# Editing a nanobody against an S4 domain protein

The target is an RNA-binding S4 domain-containing protein from the DPANN group of archaea. The site combines helices and loops, offering hydrophobic side chains, exposed backbone and several arginines.

Target sequence: MKARVQKIISNAGYCSRRKAEELILQGLVKVDGKAIKLGDKAEPEKDDITINGLEIKIEKRIYILFNKPAGYITTLNDPLKRKTIFDVIDIKEHIFPVGRLDRDTSGLLILTNDGDFANKIMHPRYEIEKIYRVRIDHELKESDIKKLENGVIVDDKKTWPARISEIKPDIFDITIHEGRNRIVRKMMSALGYNVLSLERIAIEDIKINGLAPGHYRNLTSSEINKLLTKNNKFTE

Starting nanobody: EVQLVESGGGLVQAGGSLRLSCVASGITFDSYAMAWYRQPPGNERDWVATIIDGFTSYADSVKGRFTVSRDNAKNTLYLQMNSLEPEDTATYYCWDFDRRIWGQGTLVTVSS

Every structure and outcome here is a computational prediction, with no experiment to confirm it. Numbering is sequential along each chain and follows no antibody scheme.

At the start, the binder's CDR1 loop lies against target Pro97, CDR2 against target Leu76 and Phe96, and CDR3 against target Arg100, Met122 and Pro124. Each round edits the running best, and only predicted improvements carry forward.

## CDR2 and the helix around target Asn119

Round 1 makes T50P, S57T and D98S. One would expect this variant to bind far more weakly than the starting design. It has no reliable pose. Originally, binder Thr50 hydrogen-bonds to target Asn119, binder Ser57 touches target Gly115, and binder Asp98 forms a salt bridge with target Arg100. Losing a hydroxyl and a charge may hurt, and proline may distort the strand.

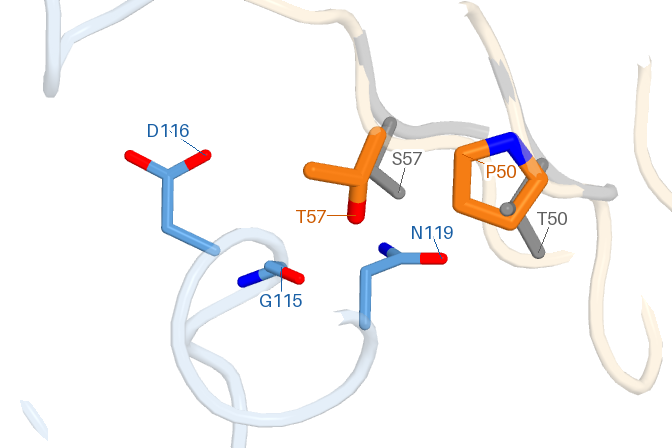
S57T and T50P laid onto the earlier pose near target Gly115 and Asn119, with old side chains gray, new ones orange and target residues blue. The close-ups each come from a single predicted structure, whose polar contacts are dashed; some don't hold up in repeat predictions, and the text doesn't count them.

With S57H and W95I installed in round 2, the nanobody is predicted to be an inferior binder. The histidine adds contact with target Phe96, and the isoleucine still meets target Pro124. However, the binder's Tyr37 leaves that proline and its Glu44 loses a salt bridge to target Arg125. The bulky tryptophan may help seat the framework.

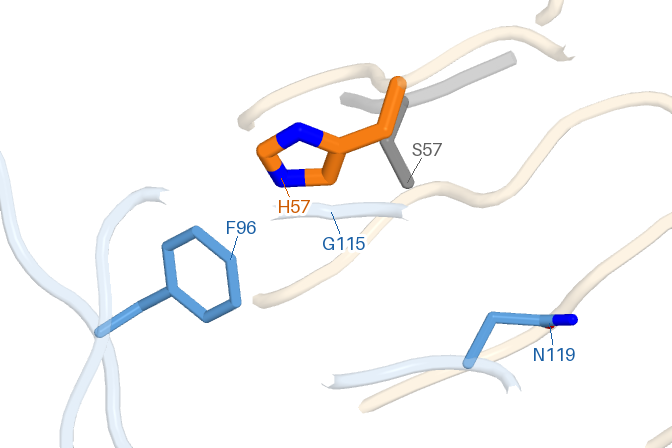
S57H beside target Phe96, Gly115 and Asn119.

## CDR1 and the loop around target Pro97

In round 3's Y32V and D53E variant, the modelled association is far weaker than in the running best. No dependable pose emerges. Valine cannot reproduce binder Tyr32's hydrogen bonds to the backbone of target Pro97 and Gly99, while glutamate may overshoot binder Asp53's bond to the backbone of target Leu76.

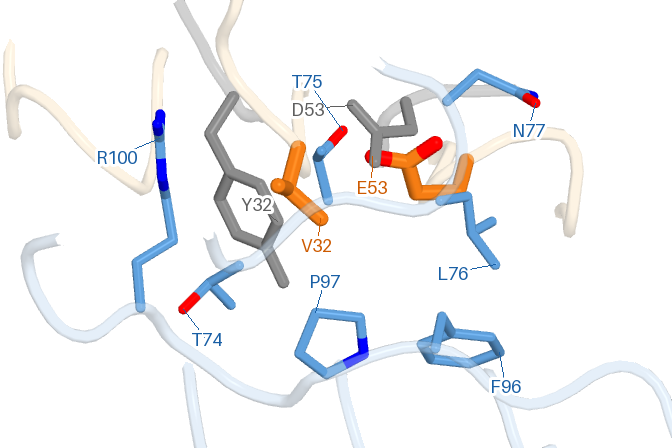
D53E and Y32V near target Leu76, Pro97 and Arg100.

Following S31R and Y32W in round 4, predicted binding is enhanced, and both edits carry forward. Binder Trp32 gives up the tyrosine's hydrogen bonds but spreads across target Pro97, Val98, Gly99, Arg100 and Met122. Binder Asp30 also gains a salt bridge to target Arg100. Binder position 31 makes no consistent contact before or after, so the broader ring is the likelier explanation, though neither edit is tested alone.

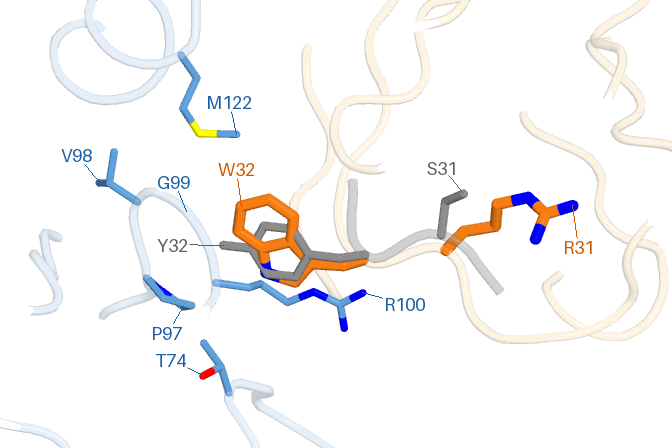
Y32W and S31R with target Pro97, Gly99, Arg100 and Met122.

## CDR3 between target Arg100 and Gly179

Round 5 makes G54W and R100K. One would expect far weaker binding than with the running best. The tryptophan reaches target Leu76 and His94, where glycine made little contact, but lysine loses binder Arg100's hydrogen bond to the backbone of target Pro124. The pose moves and binder Trp32 loses much of its packing, perhaps because the added bulk displaces the nanobody.

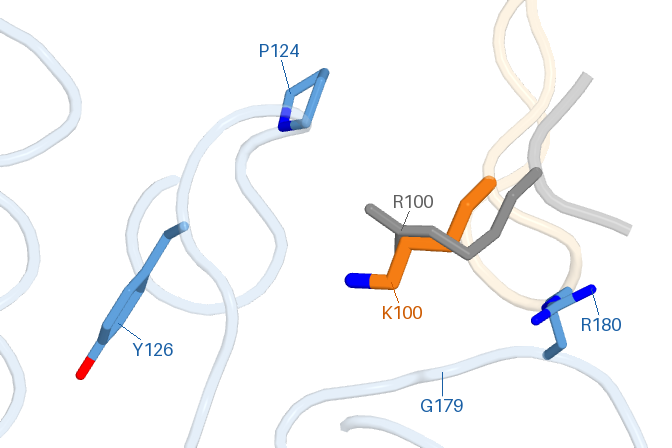
R100K beside target Pro124, Gly179 and Arg180.

With D30W and D98E installed in round 6, the design is expected to be a poorer binder. Binder Glu98 keeps the salt bridge to target Arg100, but binder position 30 trades its own for contact with target Thr75. That contact may not repay the lost charge pairing.

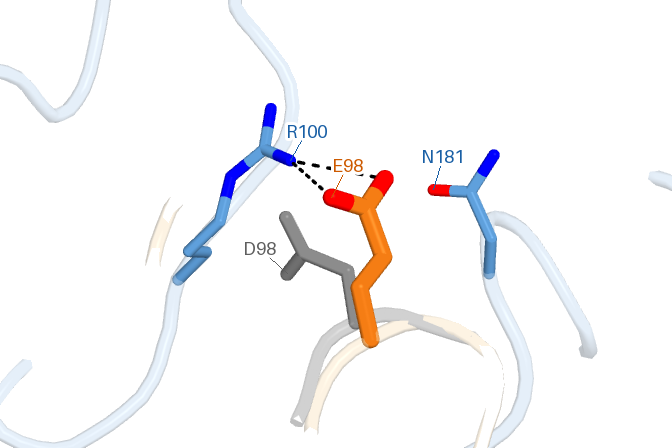
D98E beside target Arg100 and Asn181.

In round 7's W95R, D98F and R100N variant, the computed hold on the target is far weaker, with no trustworthy pose. The edits remove the ring resting on target Pro124, the side chain bonded to that proline's backbone, and an acid paired with target Arg100. Any of these losses could matter.

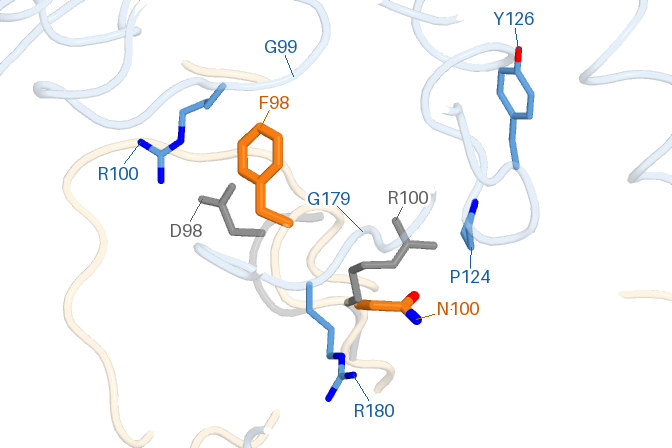
D98F and R100N laid onto the earlier pose near target Arg100, Pro124 and Gly179.

Following I52L and R100E in round 8, modelled binding improves, making this the running best. Binder Leu52 keeps isoleucine's contacts with target Phe96 and Met122 and adds Pro97. Binder Glu100 exchanges the hydrogen bond to target Pro124 for bonds to the backbone of target Gly179 and Arg180, while its own backbone bonds to target Lys157. Carboxylates are good partners for backbone NH groups, which may outweigh repulsion from nearby target Glu178. In the binder's framework, Tyr37 replaces Trp47 in hydrogen-bonding to target Asn119.

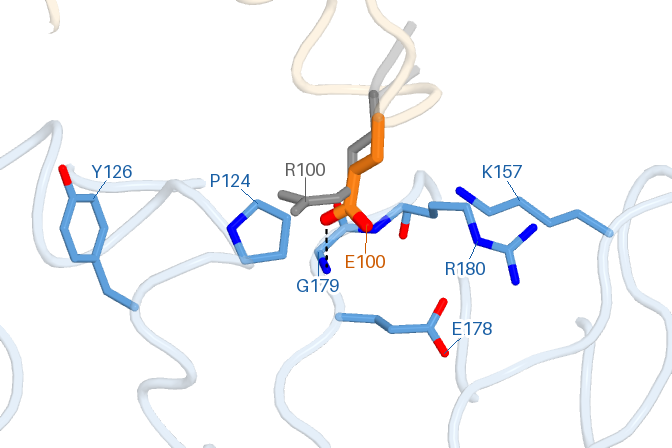
R100E among target Lys157, Glu178, Gly179 and Arg180.

## CDR2 across target Leu76 and Phe96

Round 9 makes D53V and F97S. One would expect this variant to bind far more weakly, and its placement is uncertain. Valine cannot form binder Asp53's hydrogen bonds to target Thr75 and the Leu76 backbone. Serine lacks the ring that binder Phe97 sets against target Met122 and His123, so both polar and hydrophobic fit probably suffer.

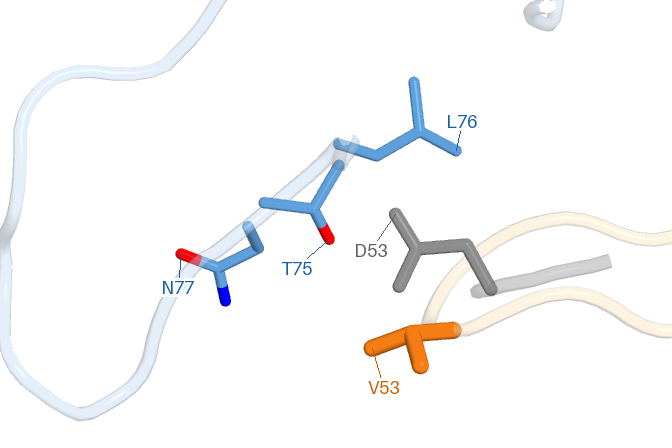
D53V beside target Thr75, Leu76 and Asn77.

With D53L and F55L installed in round 10, the nanobody is predicted to be a far poorer binder, without a convincing pose. Leucine resembles aspartate in shape but lacks its hydrogen-bonding oxygens. The other leucine probably covers less of target Leu76, His94, Ile95 and Phe96 than binder Phe55 does.

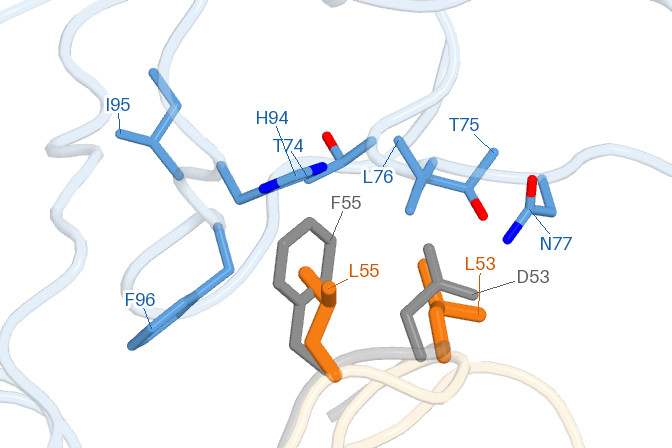
F55L and D53L laid onto the earlier pose near target Thr75, Leu76 and Phe96.

In round 11's L52D, F55Y and S57A variant, the predicted interaction is far weaker than in the running best. Binder Asp52 abandons hydrophobic packing for a salt bridge to target Arg100, while the tyrosine and alanine both touch target Phe96. The nanobody shifts, and its Trp32 and Asp53 lose contacts. A new salt bridge may be worth little when it unseats the neighbours.

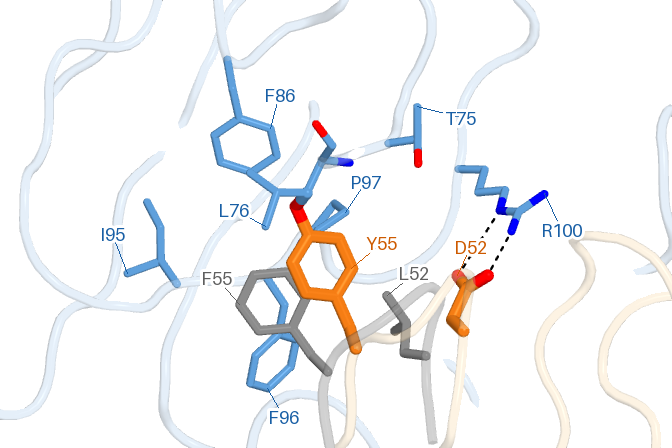
F55Y and L52D near target Leu76, Phe96 and Arg100.

Following L52Q, F55W and R99Y in round 12, computed binding is enhanced, and all three edits are kept. Binder Trp55 retains target Leu76 and Phe96, extends to Thr75, Phe86 and Pro97, and hydrogen-bonds to the target's Ile95 backbone. Binder Gln52 trades leucine's packing for a bond to the backbone of target Pro97. Binder Tyr99, like the arginine before it, only grazes target Lys157 and Arg180. Wider coverage and new backbone bonds plausibly explain the gain together.

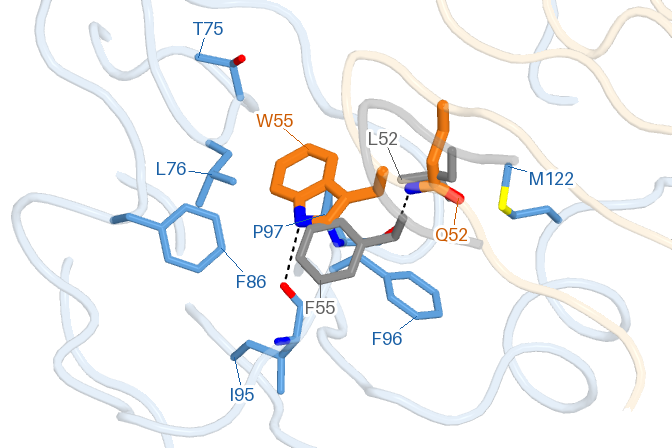
F55W and L52Q among target Leu76, Phe86, Ile95, Phe96 and Pro97.

## The acidic side chains of CDR2 and CDR3

Round 13 makes Q52R, S57G and E100A. One would expect far weaker binding than with the running best, and no clear pose appears. Alanine cannot supply glutamate's bonds to target Gly179 and Arg180, arginine may crowd glutamine's place beside target Pro97, and glycine removes the side chain next to target Phe96.

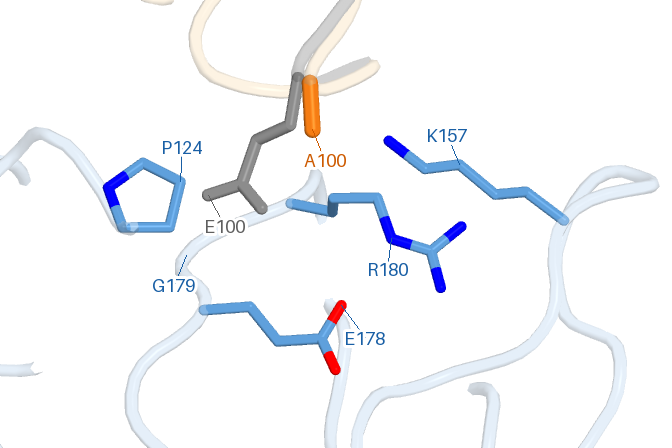
E100A laid onto the earlier pose near target Lys157, Gly179 and Arg180.

With D53E and W95L installed in round 14, the design is modelled as a far inferior binder. Glutamate preserves the hydrogen bond to target Thr75 but not the packing. Leucine merely brushes target Pro124, whereas binder Trp95 covers both it and His123. Even edits that conserve charge or hydrophobicity can apparently spoil the fit.

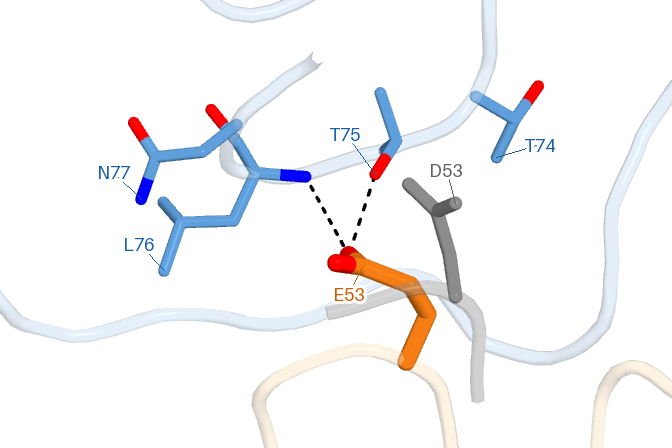
D53E beside target Thr74, Thr75 and Leu76.

In round 15's D53V, W55V and E100D variant, the expected grip on the target is far weaker, and the pose is unresolved. The valines remove the acid bonded to target Thr75 and the broad ring over target Phe96. Aspartate keeps glutamate's charge but may fall short of the target's Gly179 backbone.

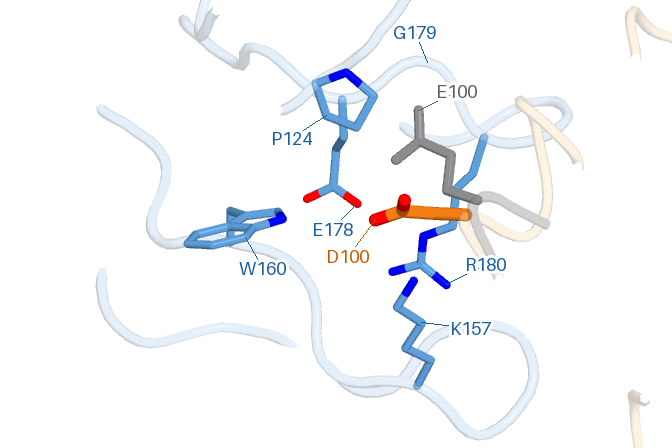
E100D laid onto the earlier pose near target Glu178, Gly179 and Arg180.

Following D98N and Y99E in round 16, predicted binding is reduced. Binder Asn98 loses the salt bridge to target Arg100 and a backbone hydrogen bond with target Asn181. Binder Glu99 gains a bond from its backbone to target Lys157, seemingly too little to compensate.

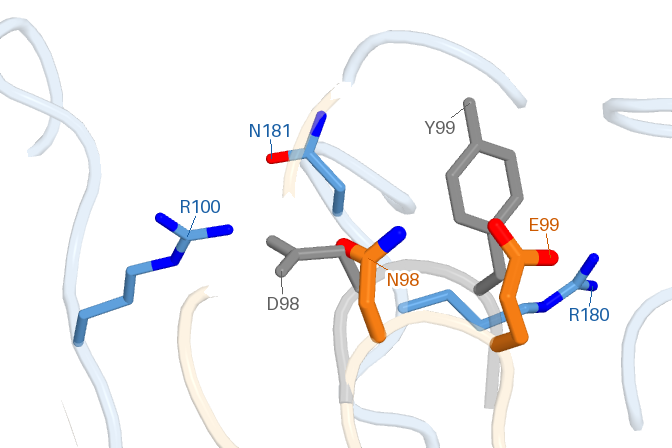
D98N and Y99E near target Arg100, Arg180 and Asn181.

Round 17 makes A33L and E100K. One would expect this variant to bind far more weakly than the running best. Leucine reaches target Met122, which alanine hardly meets, but lysine keeps only a contact with target Gly179 and none of glutamate's hydrogen bonds. This fits a loop that prefers a hydrogen-bond acceptor.

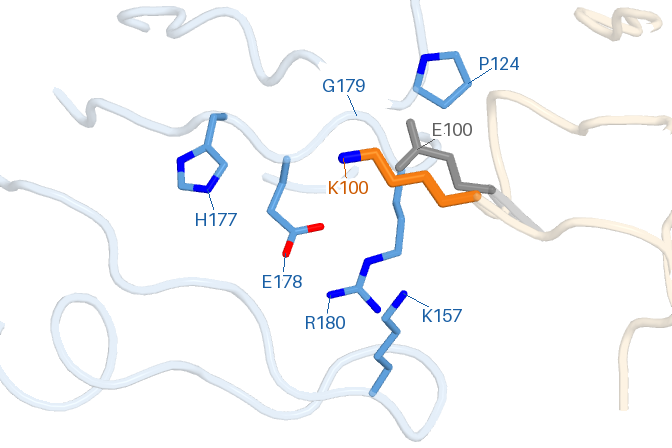
E100K beside target Lys157, Glu178, Gly179 and Arg180.

## What this target wants from a binder

The overall best is the round 12 design, predicted to bind far better than the start. It carries S31R, Y32W, I52Q, F55W, R99Y and R100E.

Final nanobody: EVQLVESGGGLVQAGGSLRLSCVASGITFDRWAMAWYRQPPGNERDWVATIQDGWTSYADSVKGRFTVSRDNAKNTLYLQMNSLEPEDTATYYCWDFDYEIWGQGTLVTVSS

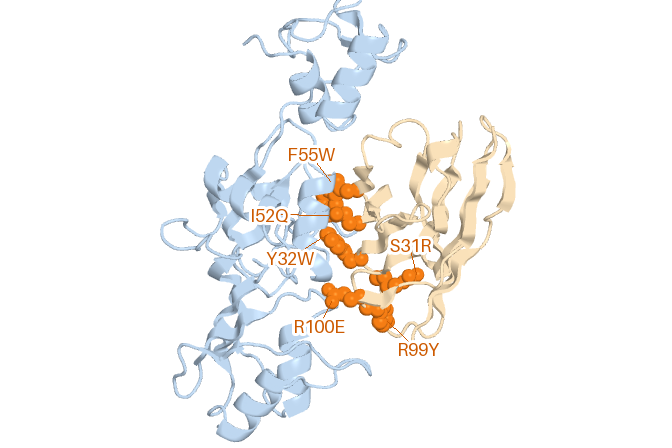
The final complex, with the target pale blue, the binder pale orange and side chains that differ from the start as orange spheres.

Because edits always come in groups, preferences at single positions are inferences. The predictions favor large aromatic side chains on the binder: Trp32 over target Pro97 and Gly99, Trp55 across target Leu76, Phe86 and Phe96, and Trp95 and Phe97 along target Met122 to Pro124.

They also favor precisely placed polar groups on the binder: Gln52 at the target's Pro97 backbone, Asp53 at target Thr75, Asp98 opposite target Arg100, and Glu100 at the backbone of target Gly179 and Arg180. Binder positions 31 and 99 make little direct contact.

The predictions argue against shrinking those aromatic residues, replacing binder Asp53, neutralizing binder Asp98, or shortening binder Glu100 or reversing its charge. They also suggest caution with proline at binder position 50, an acid at 52 and bulk at 54.